Client: The target is a bacterial NADH:ubiquinone oxidoreductase intermediate-associated protein 30 domain-containing protein.

Target sequence: MGTPARGSTSMTRQHHPLHHDPTEANAHWRSADDRVMGGVSVGEIKPQIIENTACTCLSGRVSLDNRGGFIQMKWPFESPFDASAYTGVFLDAWGNEETYNVHLRTHQLWLPWQSFRHSFNTNPAWQRFYLPFDEFTPHKTQAKLNLSRLKTLAIVAIGRAFTAEVCIKQLGFYTD

Starting binder: MSLAEELEKNDEKFREFAKAYRREVAEQEKSGEPSPFVYKDPPKTKEEYLKMLRKLEKHNMFY

Predicted starting complex, target first:
Amino acid sequence: MGTPARGSTSMTRQHHPLHHDPTEANAHWRSADDRVMGGVSVGEIKPQIIENTACTCLSGRVSLDNRGGFIQMKWPFESPFDASAYTGVFLDAWGNEETYNVHLRTHQLWLPWQSFRHSFNTNPAWQRFYLPFDEFTPHKTQAKLNLSRLKTLAIVAIGRAFTAEVCIKQLGFYTD
Amino acid sequence: MSLAEELEKNDEKFREFAKAYRREVAEQEKSGEPSPFVYKDPPKTKEEYLKMLRKLEKHNMFY
């Protein structure tokens, strides 16, 4: 259920979640931050109950010190994932009124700094976001977004110094 | 197969990666923007590049 992209009276939006069980989802998310390369950003993921709803939260501090600037939680797909039948990504998110990004990586991207990106602005209330694939922008690649071979989806806090707090209770794809 | 494994087996692709990495370093030095992929002591040999890539993969640093 969300804001339609069109004003059509016959618009029907279908949701295809990647998970149905919060425990399963929490076990699938993986965290990373720039400490691996000498940065000082600190991030962690953990299960939470927010507004009586089970979810997975990315929390921490993004710092630009020591050439750093990100923390993330990453959803790896087990094999090349074919999302070509869908219109875009949907997610239910709660956060601290900061801007976060969804990063998509495909199997055709081979350099660590390449991705396809879309931002979203959180509120301290659960909100469903719809991120059409055609609104994702390439970062440091000339490749087109190959929807038949998705490799990872990530929630990323990046690019400025700030306190991150973003929670996801559902993630998946939608069709119009 | 990981990127490190692919580059270990393919010298031409390794040289493409090293060129792209050096370009990324040069762009970051020119812009002055921080980057988590620009070491203070960047790799110089194939072995050093592969060690870096294995570390990045182990710690989920492809973003």
């Amino acid at each position: 259920m969300g804001t339609p992209a069109r004003g059509s009276t016959s618009m029907t939006r279908q949701h295809h979640p990647l998970h149905h069980d919060p425990t399963e989802a929490n076990a699938h998310w993986r965290s990373a931050d720039d400490r691996v390369m000498g940065g000082v950003s600190v991030g962690e993921i953990k299960p939470q109950i927010i507004e009586n709803t089970a979810c997975t939260c990315l929390s921490g501090r993004v710092s630009l010190d020591n050439r750093g600037g990100f923390i993330q939680m990453k959803w790896p797909f087990e094999s090349p994932f074919d999302a070509s039948a869908y219109t875009g990504v949907f997610l239910d998110a709660w956060g601290n009124e900061e801007t976060y990004n969804v990063h998509l990586r495909t199997h055709q991207l081979w350099l660590p700094w390449q991705s396809f990106r879309h931002s979203f602005n959180t509120n301290p209330a659960w909100q469903r976001f719809y991120l059409p694939f055609d609104e994702f922008t390439p970062h440091k690649t000339q490749a087109k977004l190959n929807l038949s071979r998705l490799k990872t989806l990530a929630i990323v806090a990046i690019g400025r110094a700030f306190t991150a707090e973003v929670c996801i209770k559902q993630l998946g794809f939608y069709t119009d | 197969m990981s990127l490190a494994e692919e580059l270990e087996k393919n010298d031409e692709k390794f040289r493409e990666f090293a060129k792209a990495y050096r370009r990324e370093v040069a762009e970051q030095e020119k812009s002055g923007e921080p980057s988590p992929f620009v070491y203070k002591d960047p790799p110089k040999t194939k072995e050093e590049y592969l060690k870096m890539l294995r570390k990045l993969e182990k710690h989920n640093m492809f973003y």

Consultant: All structures and binding outcomes here are computed predictions, not measurements.

Client: Binder E27, in helix 2, forms a salt bridge with target K140. Does E to D at position 27 improve or worsen binding?

Consultant: Neither; it is predicted to be neutral, so the start remains the reference. D27 keeps the bridge, suggesting that a shorter acid suffices.

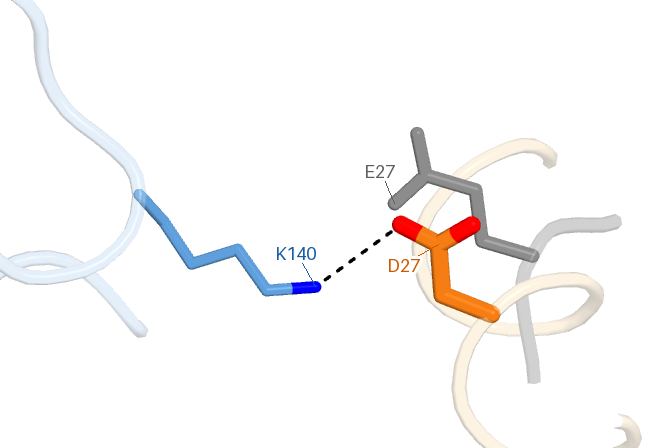
E to D at position 27 beside target K140, with the old side chain gray, the new one orange and target residues blue. Each close-up shows one of several predicted models, with close polar atoms joined by dashes; the description keeps to bonds found in a majority of the models.

Client: In the binder's central loop, V38 grazes target R67 and Y39 contacts target M37. Do V to T at position 38 and Y to F at position 39 help?

Consultant: No, predicted binding stays about the same. T38 rests against R67 and F39 still meets M37, so the tyrosine hydroxyl seems dispensable.

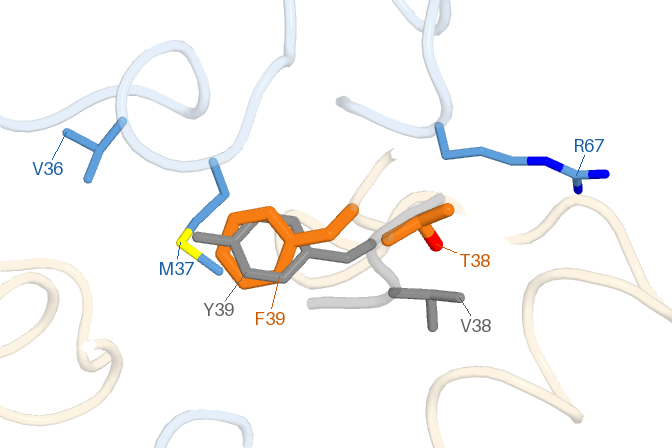
The mutations at 38 and 39, with target V36, M37 and R67.

Client: Binder R22 has no steady contact, while H59 in helix 3 touches target V36. Do R to E at position 22 and H to N at position 59 compromise binding?

Consultant: No, the variant matches the reference in the prediction. E22 makes no lasting contact either, and N59 preserves the one with V36.

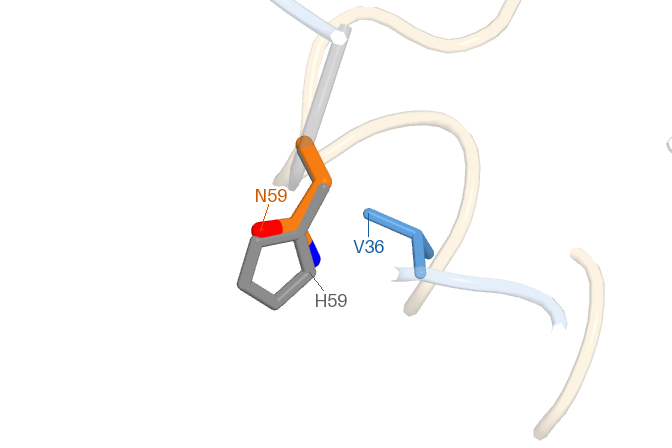
H to N at position 59, with target V36.

Client: My colleague thinks V to T at position 38 alone, at that light contact with target R67, weakens binding. Is that true?

Consultant: No, modelled binding is comparable. Threonine, similar in shape to valine, only brushes target M37 and R67.

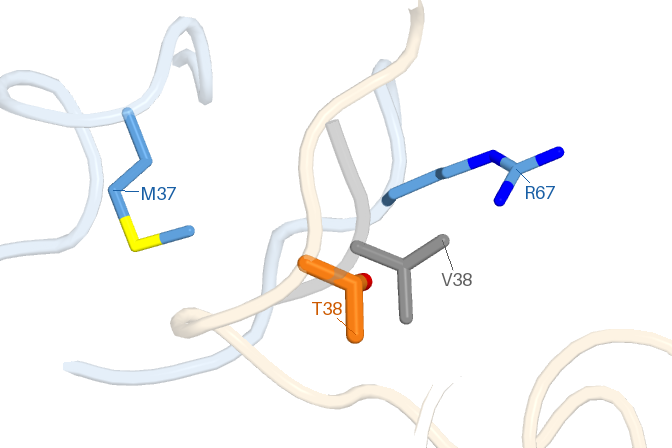
V to T at position 38, with target M37 and R67.

Client: Binder F17, in helix 2, lies against target W110, L111 and W113. F to L at position 17: gain, loss, or wash?

Consultant: A predicted loss. Leucine keeps only L111, probably because it cannot span the tryptophans as the ring does.

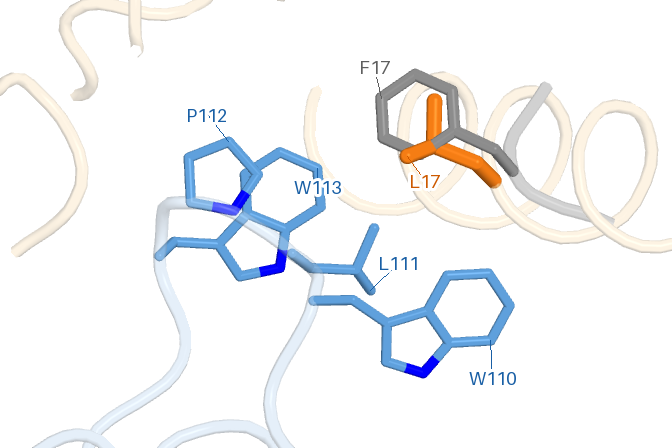
F to L at position 17, with target W110, L111, P112 and W113.

Client: Binder Q28 has no steady contact, and Y39 touches target M37. Do Q to Y at position 28 and Y to M at position 39 improve or worsen binding?

Consultant: They greatly improve predicted binding, and this becomes the reference. Y28 lies against target R67, M39 keeps M37, and the binder's V38 backbone gains a hydrogen bond to R67. Aromatic rings pair well with arginine, but neither mutation can be credited alone.

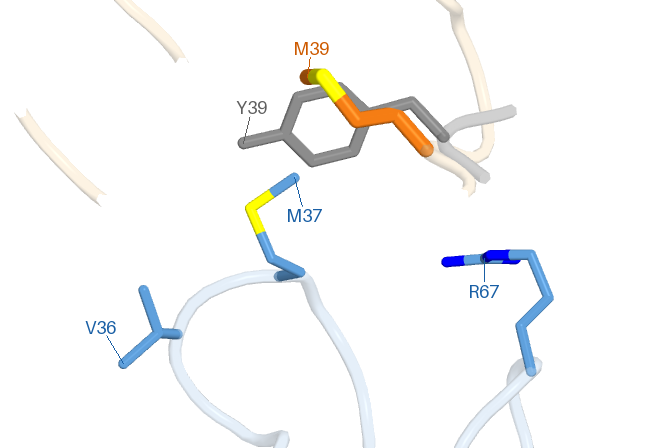
Y to M at position 39, with target V36, M37 and R67.

Client: Binder F37, in the loop, contacts target P112 and W113. Does A to the rescue of a smaller side chain, F to A at position 37, make binding better?

Consultant: No, it is predicted to bind worse. Alanine loses P112, and the backbone bonds from binder S35 and V38 to target R67 disappear. The ring may steady the whole loop.

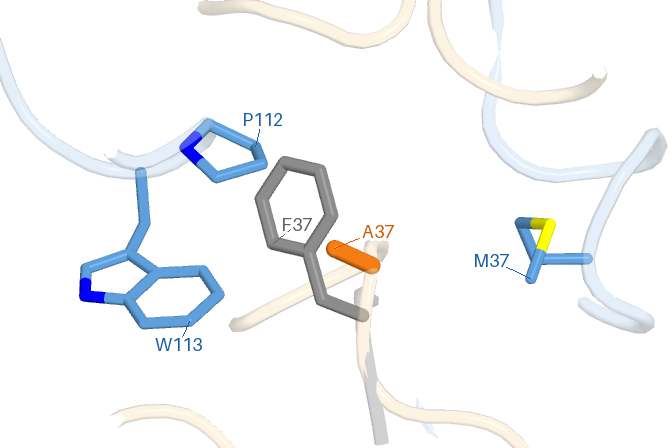
F to A at position 37, with target M37, P112 and W113.

Client: Binder E24 hydrogen-bonds to target W113 and pairs with K140. Does E to Y at position 24 compromise binding, together with F to H at position 37, beside target P112 and W113?

Consultant: Yes, severely, in the prediction. Both new rings keep their neighbours, but the hydrogen bond and salt bridge go, as do the loop's backbone bonds to target R67. Lost charge and a more polar ring at 37 could both contribute.

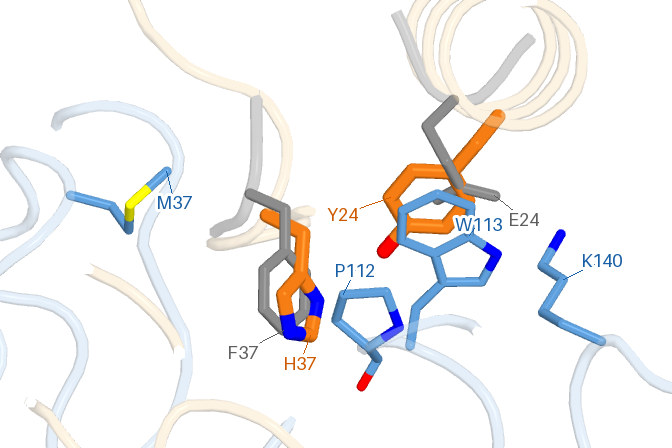
The mutations at 24 and 37, with target M37, P112, W113 and K140.

Client: Binder F17 covers target W110, L111 and W113, while L53 grazes P112. Is my colleague right that F to L at position 17 with L to Y at position 53 binds more poorly?

Consultant: Yes, the predicted drop is large. L17 retains only W110, and Y53 merely brushes W110 and L111. Leucine again seems too small, though the tyrosine's share is uncertain.

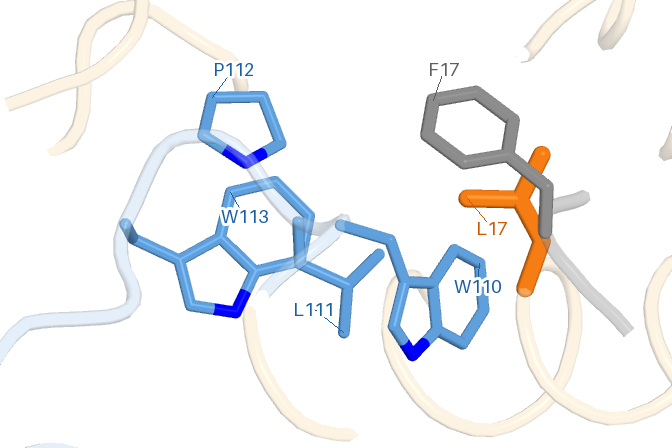
F to L at position 17, with target W110, L111, P112 and W113.

Client: Binder P36, in the loop, touches target F70. P to M at position 36: gain, loss, or wash?

Consultant: A predicted gain, giving a new reference. Methionine reaches both F70 and I158, plausibly filling more of that hydrophobic surface. The pose shifts too, and binder E29 gains a salt bridge with target R67.

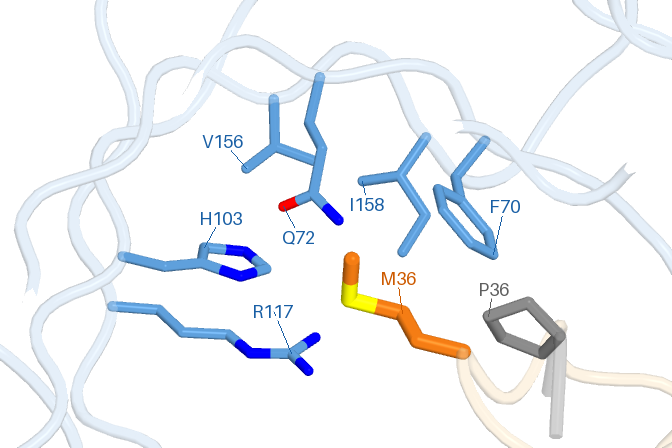
P to M at position 36, the old binder overlaid on the new pose, with target F70, Q72, H103, R117, V156 and I158.

Client: In the binder's tail, M61 contacts target V36 and F70, and its backbone bonds to K74. Does M to I at position 61 improve or worsen binding?

Consultant: It worsens predicted binding. Only the V36 contact remains; the shorter, branched side chain probably fits less well.

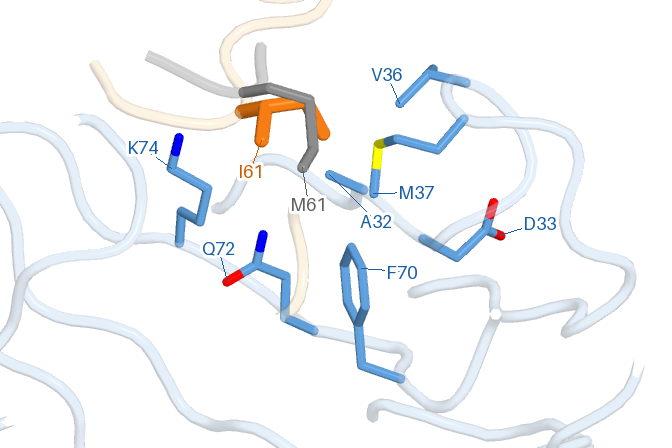
M to I at position 61, with target V36, F70, K74 and their neighbours.

Client: Binder K55 touches target V36 and hydrogen-bonds to its backbone, while M61 meets V36 and F70. Do K to F at position 55 and M to W at position 61 help?

Consultant: No, modelled binding is worse. W61 adds target A32 and M37, but F55 cannot make the hydrogen bond, and binder Y63 loses contacts. Either mutation could be responsible.

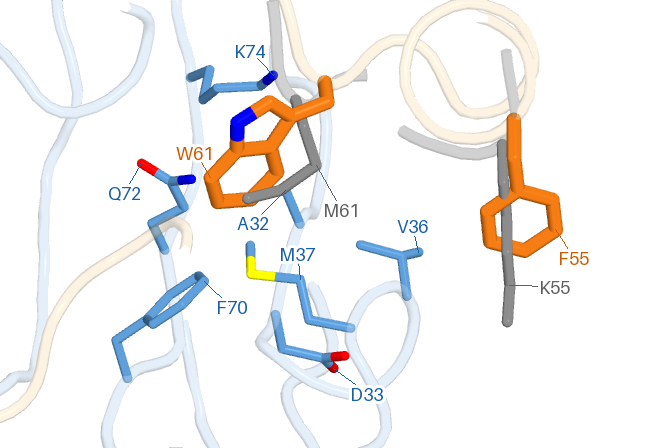
The mutations at 55 and 61, with target A32, V36, M37, F70 and their neighbours.

Client: Binder V38 now rests against target R67. Does V to R at position 38 compromise binding?

Consultant: Yes, heavily, by prediction. R38 still meets R67, but binder K40 loses its backbone bond to target M37. Since threonine is tolerated earlier, bulk or like-charge repulsion is the likely problem.

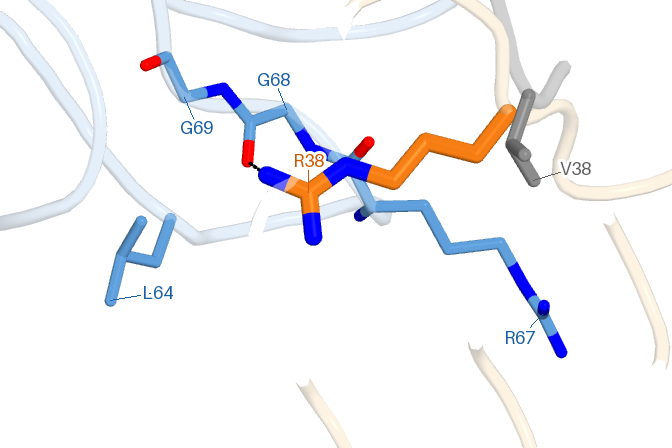
V to R at position 38, with target L64, R67, G68 and G69.

Client: Binder K40 touches target G38 and N66, with backbone bonds to M37 and R67. My colleague expects K to Y at position 40 to bind more poorly. Is that so?

Consultant: No, predicted binding is comparable. Tyrosine loses the R67 bond but keeps the rest, so the positive charge appears unnecessary.

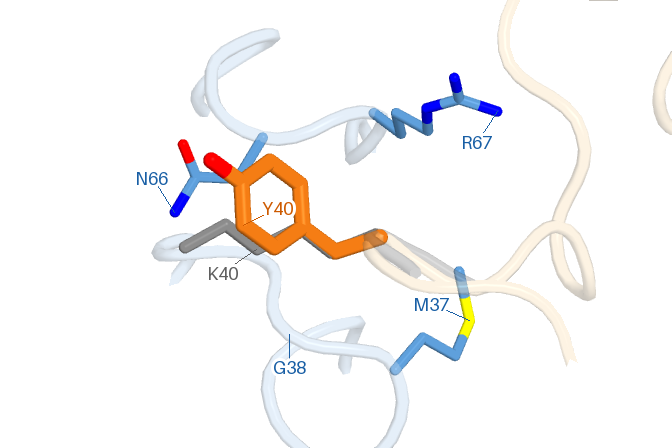
K to Y at position 40, with target M37, G38, N66 and R67.

Client: Binder E24 lies against target W113 and pairs with K140. E to F at position 24: gain, loss, or wash?

Consultant: Loss, in the prediction. The ring touches both but cannot form the salt bridge, which likely matters more than added hydrophobic surface.

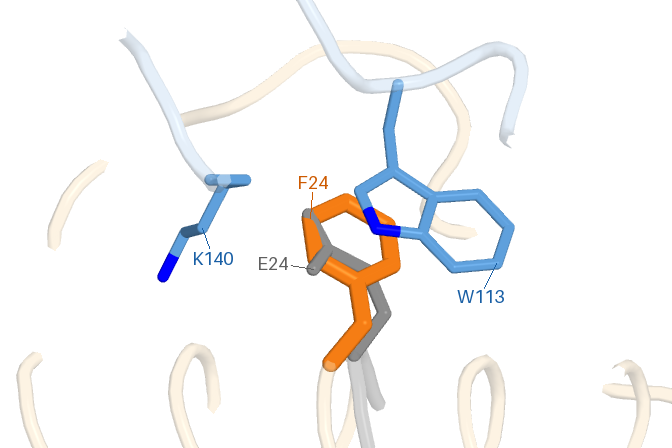
E to F at position 24, with target W113 and K140.

Client: Binder F62 contacts target P112, and its backbone bonds to R105 and K151. Does F to I at position 62 improve or worsen binding?

Consultant: It improves predicted binding and becomes the reference. I62 keeps P112 but loses those bonds, while binder M61 gains target A32 and the Y63 backbone bonds to K151. The tail may settle better, though the contacts do not clearly explain the gain.

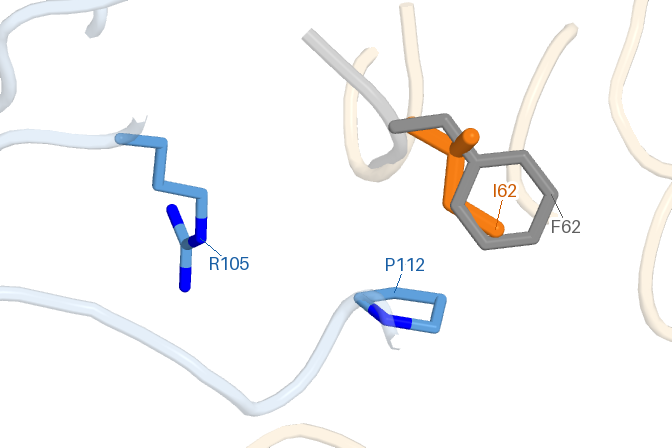
F to I at position 62, with target R105 and P112.

Client: Binder M36 now contacts target F70, H103 and I158. Does M to G at position 36 make binding better?

Consultant: No, it is predicted to bind far worse. Glycine only skims target M37 and F70, and binder K40 loses much of its hold. The hydrophobic surface is probably left uncovered and the loop loosened.

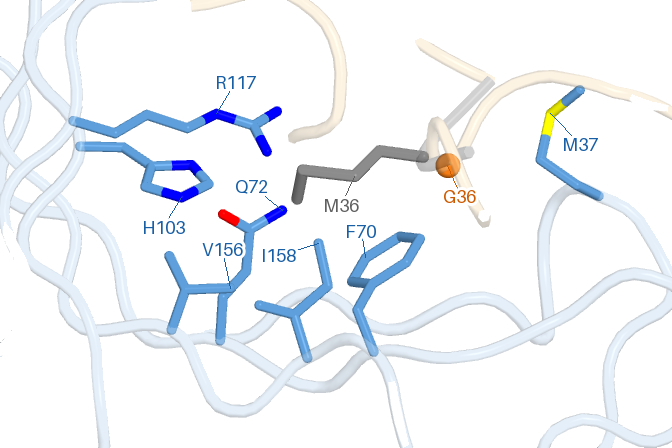
M to G at position 36, with target F70, H103, I158 and their neighbours.

Client: Binder S35 grazes target R67; N60 touches target R30 and hydrogen-bonds to the S31 backbone. Do S to V at position 35 and N to L at position 60 compromise binding?

Consultant: Yes, predicted binding falls sharply. V35 still only grazes R67, while L60 trades R30 and S31 for target V36 and F70. Losing the polar anchor may hurt, but the mutations are not separated.

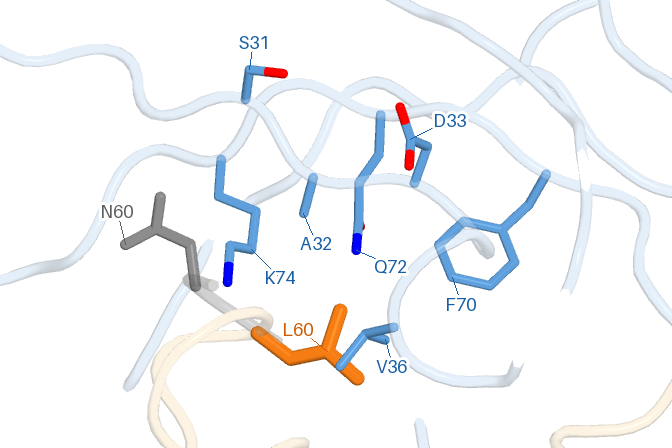
N to L at position 60, with target S31, V36, F70 and their neighbours.

Client: Binder L3, in helix 1, touches target P112, and K40 holds the target's M37, G38, N66 and R67. Is my colleague right that L to V at position 3 with K to E at position 40 binds more poorly?

Consultant: Yes, much more poorly in the model. V3 has no steady contact, and E40 only touches M37, without its backbone bonds. Tyrosine is tolerated at 40, so lost positive charge alone is an unlikely explanation; the acid or the shorter residue at 3 may be responsible.

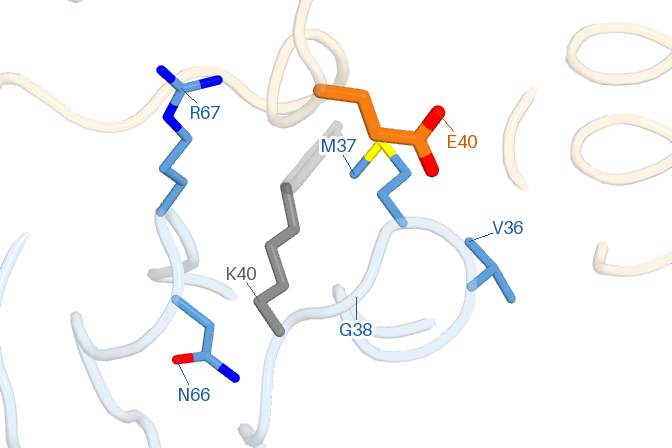
K to E at position 40, with target V36, M37, G38, N66 and R67.

Client: Which design is best overall?

Consultant: The last reference, predicted to bind far better than the start. It carries Q to Y at position 28, P to M at position 36, Y to M at position 39 and F to I at position 62.

Final binder: MSLAEELEKNDEKFREFAKAYRREVAEYEKSGEPSMFVMKDPPKTKEEYLKMLRKLEKHNMIY

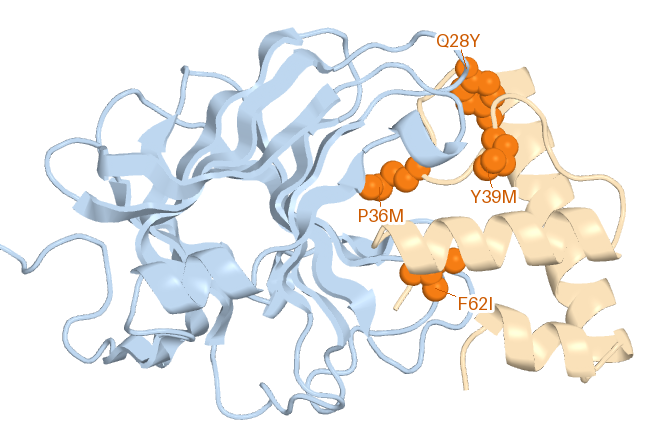
The final complex, with the target pale blue, the binder pale orange and side chains that differ from the start as orange spheres.

Client: What does this target want from a binder?

Consultant: The predictions favor phenylalanines at binder positions 17 and 37 against the target's W110 to W113 stretch, and an acid at 24 facing K140; either acid serves at 27. They favor a long hydrophobic side chain at 36 over target F70 and I158, and tyrosine at 28 beside R67, together with methionine at 39. In the tail, they prefer methionine at 61 and isoleucine at 62. With less certainty, they support keeping hydrogen-bonding side chains at 55 and 60.

They disfavor shrinking 17, 36 or 37, an aromatic at 24, arginine at 38, and mutations that cost position 40 its backbone bond to target M37.